# Substitutions in a nanobody against a bacterial sulfotransferase family protein

The starting design is a 120-residue nanobody that lays its CDRs and part of its framework against a patch of helices and loops on a bacterial sulfotransferase family protein. All structures and outcomes here are computed, and none comes from an experiment.

Target sequence: MHFSGPDIRRFPQMAIHDLGVVARRKRPGDFENCTNISLRNRYVYFAVDKVANSSIKNALYTIELEPVKRPPPSPFDKRLSPLLSPFQLPPDLLDEVLNSGRYFRFAFVRNPYSRTLSCYLDRILNPTAKPRAHLQRILARKGRPTEDISFETFVRAICEQPSAEQNSHWRVQTDDILWGDMEFDFIGKFERLWEDMAVVSTRIWGEVLPPMAASEVNKSPKVTNAGSKLRQYYTPELADLVYERFRSDFDTFGYDRELDAA

Starting nanobody: QVQLQESGGGLVQPGGSLRLSCAASGFTFSSFNSYWVRQAPEKGLEWVSTISSSGSRTYYKDSVKGRFTVSRDNAKNTLYLQMNSLKPEDAAQYYCAAVGKKGGIWSAYRGQGTQVTVSS

A model of the two together, with the target as the first chain:
């Protein structure tokens, strides 16, 4: 009988203790914070900010804690997470988790136009948000006003940054999930959150879709409201800036360049 | 081309019955788990029912247990939802969905839905 398990030479080698691989694309602390590992259920979730992080974590925590019948903790405090982070694992185990093909590796992504606007509305307009404070430091270093930040000011500032310097709330998603250095088994889309969470839960739990996925899907505005909100903030010039800066996301994940398709 | 086509929606009085159908094509329906989900105006998607690929296991949201019955006919590539004792809160756009592997790749499909209206 032949064992047909993964050959180490068939998968990209990622030396997770080699922060140089990570650091070319993101901060190592962001890698630790965004990566969620289940040894019991054999999966890795790469969380991307503004892509339903809390909803997805609630569903995963519910699955993880079902055997002990405990309610899931808040997804906003990583210290309470029942999932492991990369630097909690011995290097050989982390290599197996990420590179052996024995773990289900997945992420969710979002249309870059809507993700960028979501970050602006939820974080940049919030006077106490840490991403706002980060942007304010960037603007101050360029000698620009740090109050009353317009969407144009936000877009222009973030599009000037290399990905490793971008805050996780607006980093190019292909860089944030280490696309090309990581092999993924599934990429779900925010725009299909329920369907793609059904894939994830089926892979992990078999037949039952976690009820949290259905209840955690935000009540969407009518399509007209969502479309008018994007057109309210985007000019053709800003849409072109976002398209060009996030080109890798559009190409890799098959998002349409047209703003109305967002 | 994958297609899920719902039908059987309409207007019904409280206490009435409807039977929804979902015709599947373009994939091996019998290897996919199937779902009914619904969406009321200004609300998110709500899971209603699940049926395994063989039809051997069924699951229901608590609020519809005893009133709704999910079934499938794999020979006809069709999913059904029998809805009895309908209430105003059951009014929604109803979607069928299917999850499984196509060509070794995890896939999820959802139809365009059929409207159920319960007049009070």
């Amino acid at each position: 009988m032949h064992f047909s398990g993964p050959d180490i030479r068939r998968f990209p080698q990622m030396a997770i203790h080699d922060l140089g691989v990570v650091a070319r694309r993101k901060r190592p602390g962001d890698f630790e914070n965004c990566t969620n590992i289940s040894l019991r259920n054999r999966y890795v979730y790469f969380a991307v900010d503004k892509v339903a992080n809390s909803s997805i974590k609630n569903a995963l925590y519910t699955i993880e804690l079902e055997p002990v019948k405990r309610p899931p903790p808040s997804p906003f405090d990583k210290r309470l997470s029942p999932l492991l982070s990369p630097f909690q694992l011995p290097p050989d185990l982390l290599d197996e988790v990420l590179n052996s093909g024995r773990y289900f590796r997945f992420a969710f992504v979002r249309n870059p136009y809507s993700r960028t606007l979501s970050c602006y509305l939820d974080r940049i307009l919030n006077p106490t948000a840490k991403p706002r404070a980060h942007l304010q430091r960037i603007l101050a270093r360029k000698g620009r006003p740090t109050e009353d930040i317009s969407f144009e000011t936000f877009v222009r500032a973030i599009c000037e940054q290399p990905s490793a310097e971008q805050n996780s709330h607006w980093r190019v998603q292909t860089d944030d999930i280490l696309w090309g250095d990581m092999e993924f088994d599934f990429i779900g889309k925010f725009e299909r959150l329920w369907e793609d969470m059904a894939v994830v839960s089926t892979r992990i739990w078999g037949e039952v879709l976690p009820p949290m996925a259905a209840s955690e899907v935000n009540k969407s505005p009518k399509v007209t409201n969502a479309g008018s909100k994007l057109r309210q903030y985007y000019t053709p010039e800003l849409a072109d800036l976002v398209y060009e800066r996030f080109r890798s996301d559009f190409d890799t994940f098959g998002y349409d360049r047209e703003l109305d398709a967002a | 081309q994958v297609q899920l086509q719902e039908s059987g929606g309409g207007l019904v009085q409280p206490g009435g019955s409807l039977r929804l159908s979902c015709a599947a094509s373009g994939f091996t329906f019998s290897s996919f788990n199937s779902y009914w989900v619904r969406q009321a105006p200004e609300k998110g998607l709500e899971w209603v029912s699940t049926i395994s690929s063989s039809g051997s296991r069924t699951y229901y949201k608590d609020s519809v247990k005893g009133r709704f019955t999910v079934s499938r006919d794999n020979a006809k590539n069709t999913l059904y939802l029998q809805m009895n004792s309908l209430k105003p809160e059951d009014a929604a756009q109803y979607y069928c969905a299917a999850v499984g592997k196509k060509g070794g790749i995890w896939s999820a499909y959802r139809g365009q839905g059929t409207q159920v209206t319960v007049s009070s």

Numbering runs sequentially along each chain, with no antibody scheme. Binder residues Tyr35, Val37, Leu45 and Ala97 gather around target Trp194, and Tyr35 also hydrogen bonds to target Thr202. In CDR2, Tyr59 rests on target Val208. In CDR3, Val99 meets target Ala198 and Val199, while Trp106 covers target Val199, Thr202 and Arg203. Binder Ala108 makes a backbone hydrogen bond to target Arg192 and touches target Glu195, which forms a salt bridge with framework Arg110.

Each trial is built on the best design so far, the incumbent, and compared with it.

## Trial 1: Ala108 to Lys

Where CDR3 Ala108 becomes Lys, predicted affinity slips. Alanine sits against target Glu195 with its backbone bonded to target Arg192. Lysine might seem a natural partner for the glutamate, but the variant has no reliable placement on the target. The long side chain may simply not fit.

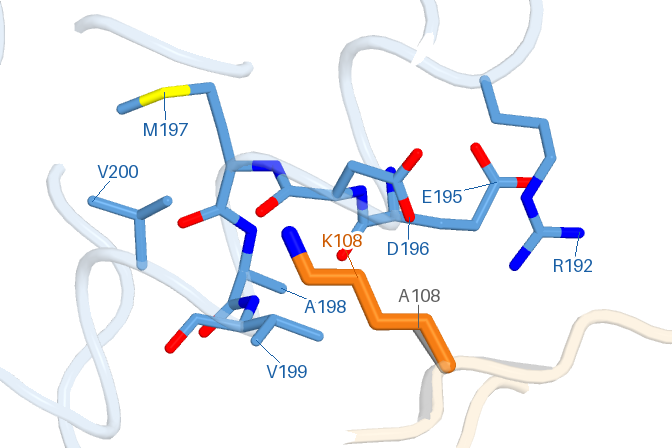
Ala108 to Lys, overlaid on the earlier pose near target Arg192, Glu195 and Val199, with the old side chain gray, the new one orange and target residues blue. In every panel, a dashed line is a polar contact in that particular model; some don't hold up in repeat predictions, and the text doesn't count them.

## Trial 2: Asn33 to Gln, Arg57 to Asn, Tyr59 to Arg

Here the binder carries Asn33 to Gln, Arg57 to Asn and Tyr59 to Arg, and it is predicted to outperform the incumbent by a wide margin. In CDR1, Asn33 only grazes the target. Glutamine, one methylene longer, lies against target Glu207 and hydrogen bonds to the backbone of target Val208. In CDR2, position 59 trades its contact with Val208 for a salt bridge to Glu207, while position 57 has no consistent contact before or after.

The pose also shifts. Binder Tyr35 loses its hydrogen bond to target Thr202 but reaches Val208, and framework Trp47 and Arg110 pick up target Ala213 and Trp194, respectively. This trial cannot divide the credit among the substitutions, and all three carry forward.

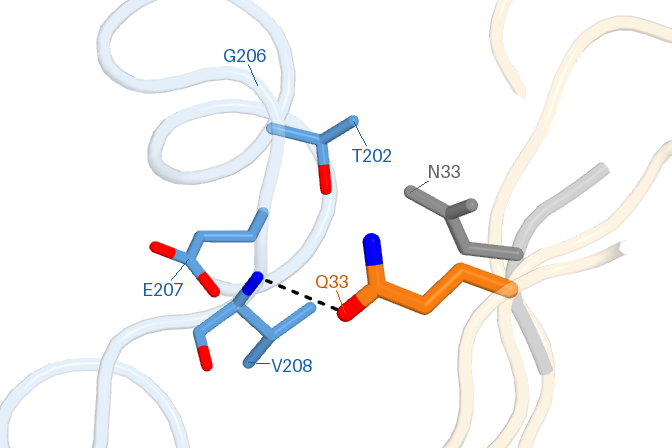
Asn33 to Gln beside target Thr202, Gly206, Glu207 and Val208.

## Trial 3: Tyr35 to Trp, Ala97 to Leu, Ala108 to Lys

So here's the deal with combining Tyr35 to Trp, Ala97 to Leu and Ala108 to Lys: modelled binding is far worse. In the incumbent, Tyr35 and Ala97 both touch target Trp194, and Ala108 touches target Glu195. The variant finds no convincing pose. Enlarging all three could crowd this helix, though the blame cannot be pinned on any one.

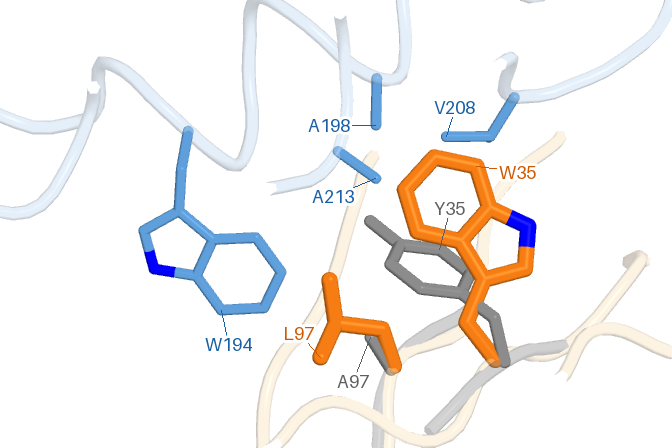
Tyr35 to Trp and Ala97 to Leu, overlaid on the earlier pose near target Trp194, Ala198, Val208 and Ala213.

## Trial 4: Arg59 to Tyr

Compared with the incumbent, the binder carrying Arg59 to Tyr shows a large loss of predicted affinity. Restoring the original residue removes the charge that pairs with target Glu207, and the pose becomes uncertain. Position 59 therefore matters alongside Gln33 and Asn57, but the cause could be either the missing charge or the returning ring.

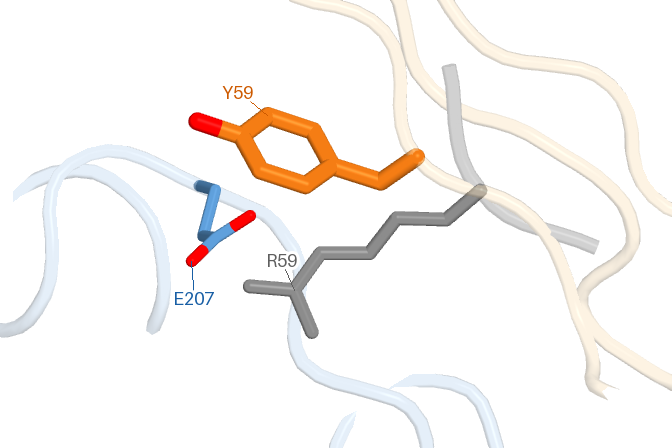
Arg59 to Tyr beside target Glu207.

## Trial 5: Ala108 to Asn

Change Ala108 to Asn, and binding is expected to be severely compromised. Alanine's contacts with target Arg192 and Glu195 give way to a complex too uncertain to read. Asparagine is neutral and shorter than lysine, so the trouble at this position probably goes beyond positive charge.

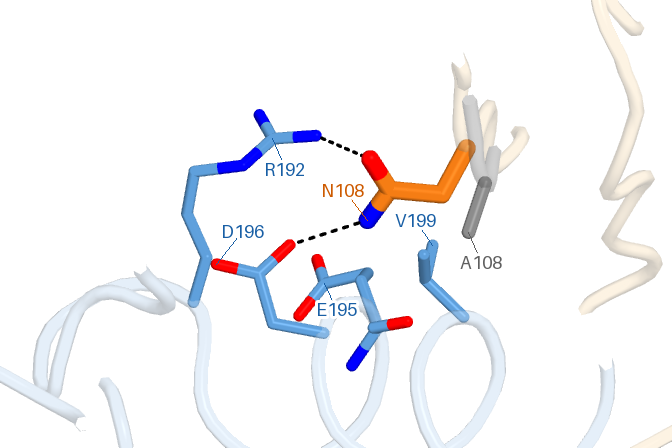
Ala108 to Asn near target Arg192, Glu195, Asp196 and Val199.

## Trial 6: Thr50 to Met, Trp106 to Glu, Ala108 to Glu

Where Thr50 to Met, Trp106 to Glu and Ala108 to Glu are made together, computed affinity drops steeply. Thr50 in CDR2 only brushes target Val208, whereas Trp106 spreads over target Val199, Thr202 and Arg203. The variant gives up that aromatic surface and would put an acid near target Glu195. Either could hurt, but with no dependable pose and three simultaneous changes, the cause stays open.

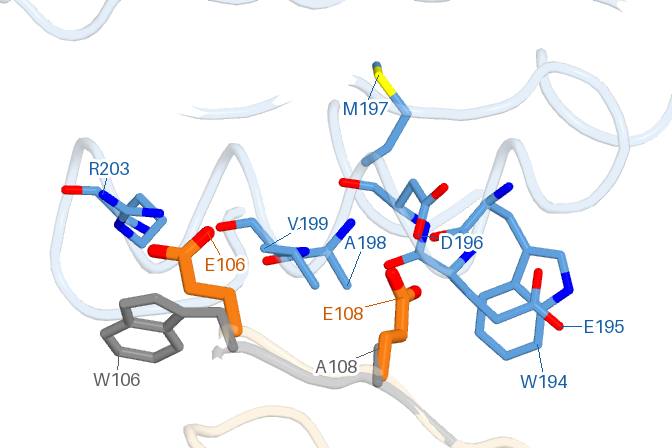
Ala108 to Glu and Trp106 to Glu, overlaid on the earlier pose near target Glu195, Val199 and Arg203.

## Trial 7: Arg59 to Thr

This binder carries Arg59 to Thr and roughly matches the incumbent in predicted binding. The salt bridge to target Glu207 disappears, and threonine makes no lasting contact in its place. The bridge thus seems dispensable, as solvent-exposed ion pairs often are, which suggests that trial 4 suffers mainly from the tyrosine ring. The incumbent keeps Arg59.

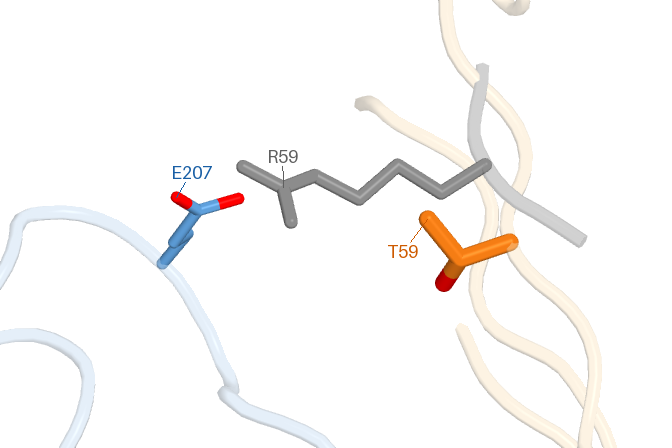
Arg59 to Thr beside target Glu207.

## Trial 8: Tyr35 to Met

The story with Tyr35 to Met is that it binds worse in the prediction. This CDR1 tyrosine touches target Trp194, Ala198 and Val208. Methionine keeps Trp194 and Val208 but loses Ala198. A slim, flexible chain probably fills this hydrophobic patch less well than a broad ring, and Tyr35 stays.

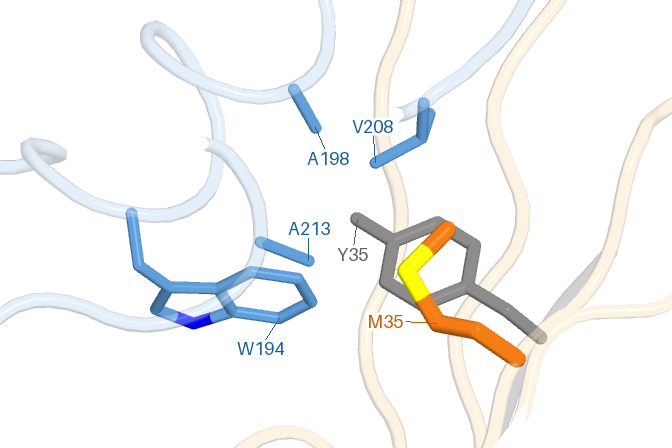
Tyr35 to Met among target Trp194, Ala198, Val208 and Ala213.

## Trial 9: Gln33 to Tyr

Next to the incumbent, the Gln33 to Tyr variant shows a large loss of computed affinity. Tyrosine keeps the contact with target Glu207 and the hydrogen bond to the backbone of target Val208. It even adds a hydrogen bond to Glu207 and packing against Val208, so the contacts do not explain the loss.

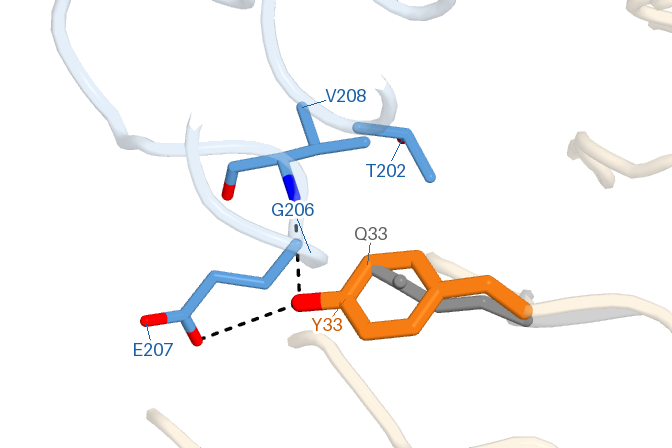
Gln33 to Tyr beside target Thr202, Gly206, Glu207 and Val208.

## Trial 10: Val99 to Thr

If Val99 becomes Thr, binding is predicted to suffer. This CDR3 valine rests on target Val199, while threonine contacts target Thr202 and Val208 instead. The two side chains are similar in shape, so the likely cost is replacing a methyl with a hydroxyl in largely nonpolar surroundings.

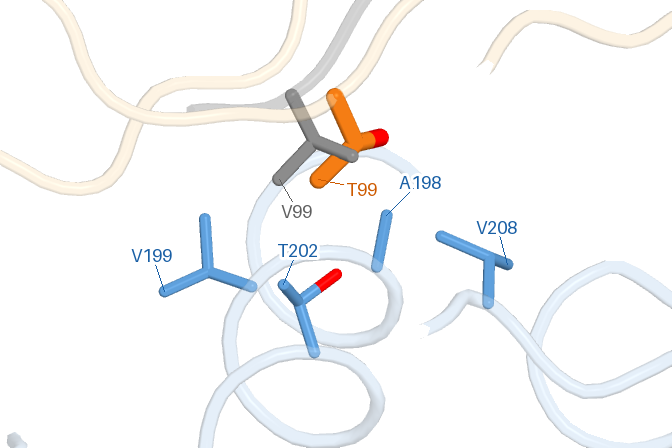
Val99 to Thr among target Ala198, Val199, Thr202 and Val208.

## Trial 11: Ala108 to Val

With Ala108 changed to Val, modelled affinity falls sharply. Valine still touches target Glu195, but the backbone hydrogen bond to target Arg192 is gone. A branched side chain may hold the binder's backbone away from its partner, which would fit a size limit also exceeded by lysine and asparagine.

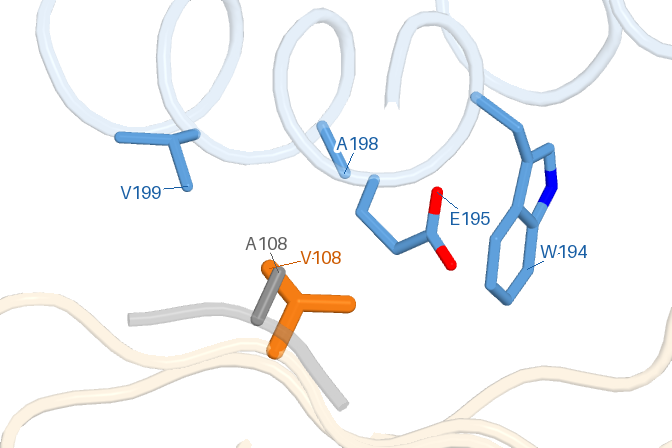
Ala108 to Val near target Trp194, Glu195, Ala198 and Val199.

## Trial 12: Trp106 to Tyr

Here is the binder with Trp106 to Tyr, which outperforms the incumbent in predicted binding. The smaller CDR3 ring stays against target Thr202 and Arg203 and lets go of target Val199. Tyrosine may suit those polar neighbours better, although the contacts alone do not account for the gain. Tyr106 carries forward in the new incumbent.

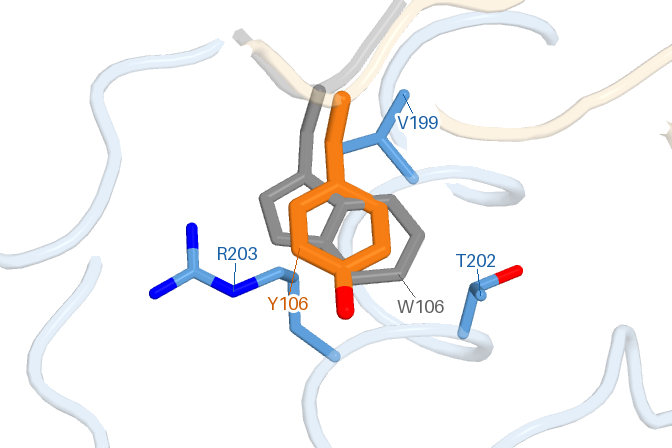
Trp106 to Tyr beside target Val199, Thr202 and Arg203.

## Trial 13: Tyr106 to Phe

The deal with Tyr106 to Phe is that it is predicted to bind worse. Both rings lie on target Thr202 and Arg203, and they differ only by the hydroxyl. No hydrogen bond to the target is seen for that group, so its benefit may come from suiting a polar, partly solvated spot. Tyr106 stays.

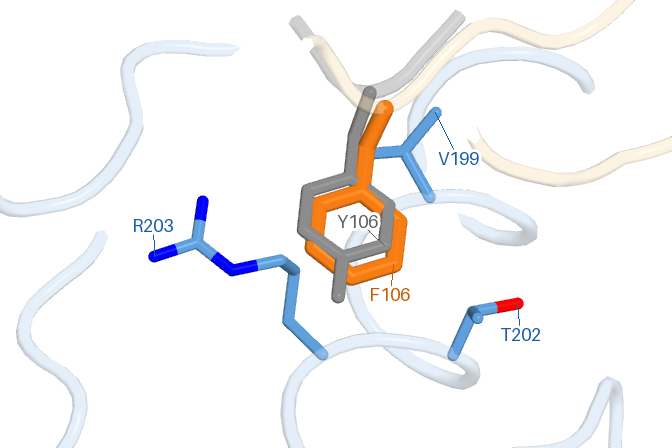
Tyr106 to Phe beside target Val199, Thr202 and Arg203.

## Trial 14: Gln33 to Tyr

Against the incumbent that now includes Tyr106, Gln33 to Tyr shows a large loss of predicted affinity. Both side chains touch target Glu207 and Val208 and hydrogen bond to the latter's backbone, and binder Ala97 gains contact with target Trp194. As in trial 9, the contacts offer no explanation, but the penalty holds in both backgrounds.

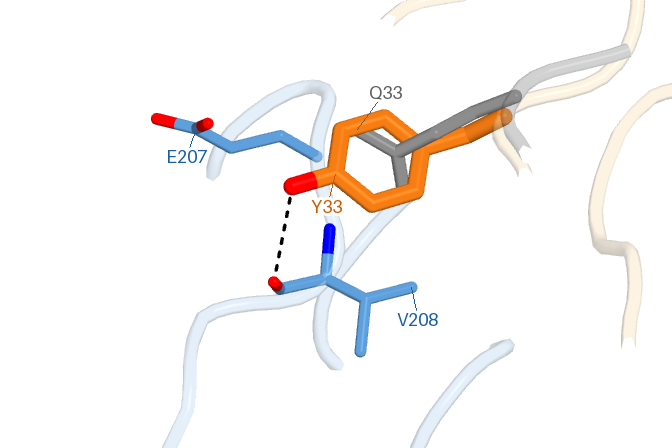
Gln33 to Tyr beside target Glu207 and Val208.

## Trial 15: Ala108 to Ile

Switch Ala108 to Ile, and binding is expected to be badly compromised. Where alanine engages target Arg192 and Glu195, the isoleucine variant yields no trustworthy pose. Isoleucine is branched like valine and larger still, which again points to a lack of room.

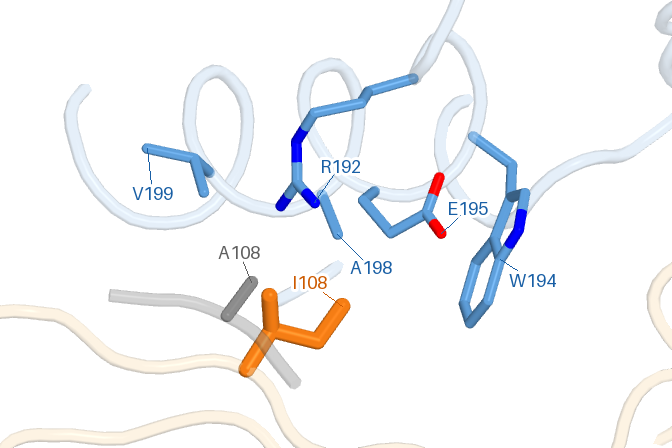
Ala108 to Ile near target Arg192, Trp194, Glu195, Ala198 and Val199.

## The final design and what the target wants

The best design is the one from trial 12, carrying Asn33 to Gln, Arg57 to Asn, Tyr59 to Arg and Trp106 to Tyr. It is predicted to bind far better than the start, with a confidently modelled interface.

Final nanobody: QVQLQESGGGLVQPGGSLRLSCAASGFTFSSFQSYWVRQAPEKGLEWVSTISSSGSNTRYKDSVKGRFTVSRDNAKNTLYLQMNSLKPEDAAQYYCAAVGKKGGIYSAYRGQGTQVTVSS

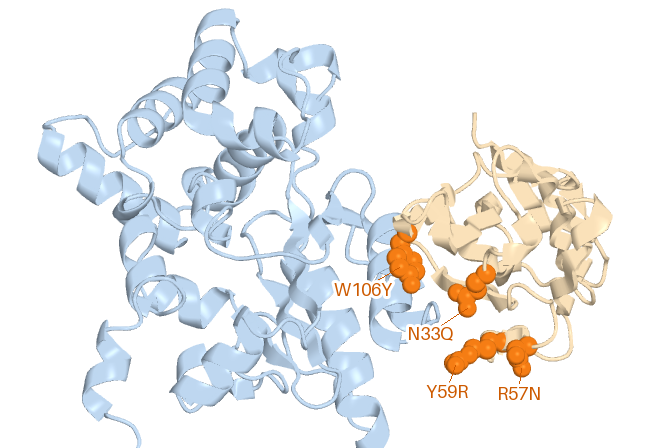
The final complex, with the target pale blue, the binder pale orange and the side chains that differ from the start as orange spheres.

Along the target's helix, the predictions favor a small alanine at binder position 108, with its backbone bonded to target Arg192. They also favor nonpolar valine at 99 against target Ala198, Val199 and Val208, and tyrosine over tryptophan or phenylalanine at 106 against target Thr202 and Arg203. At the target's Glu207 and Val208 loop, they favor glutamine at binder position 33 and accept either arginine or threonine at 59. At binder position 35, which ends up on target Ala213, tyrosine fares better than methionine.

The framework supplies further contacts that no trial tests: Leu45 on target Trp194 and Ala214, Trp47 on target Pro210 and Ala213, Lys43 on target Asn218, and Arg110 paired with target Glu195.

The predictions argue against enlarging binder Ala108, whether with a charged, polar or hydrophobic side chain, against polar threonine at 99, and against tyrosine at 33 or 59, even where the ring appears to add contacts.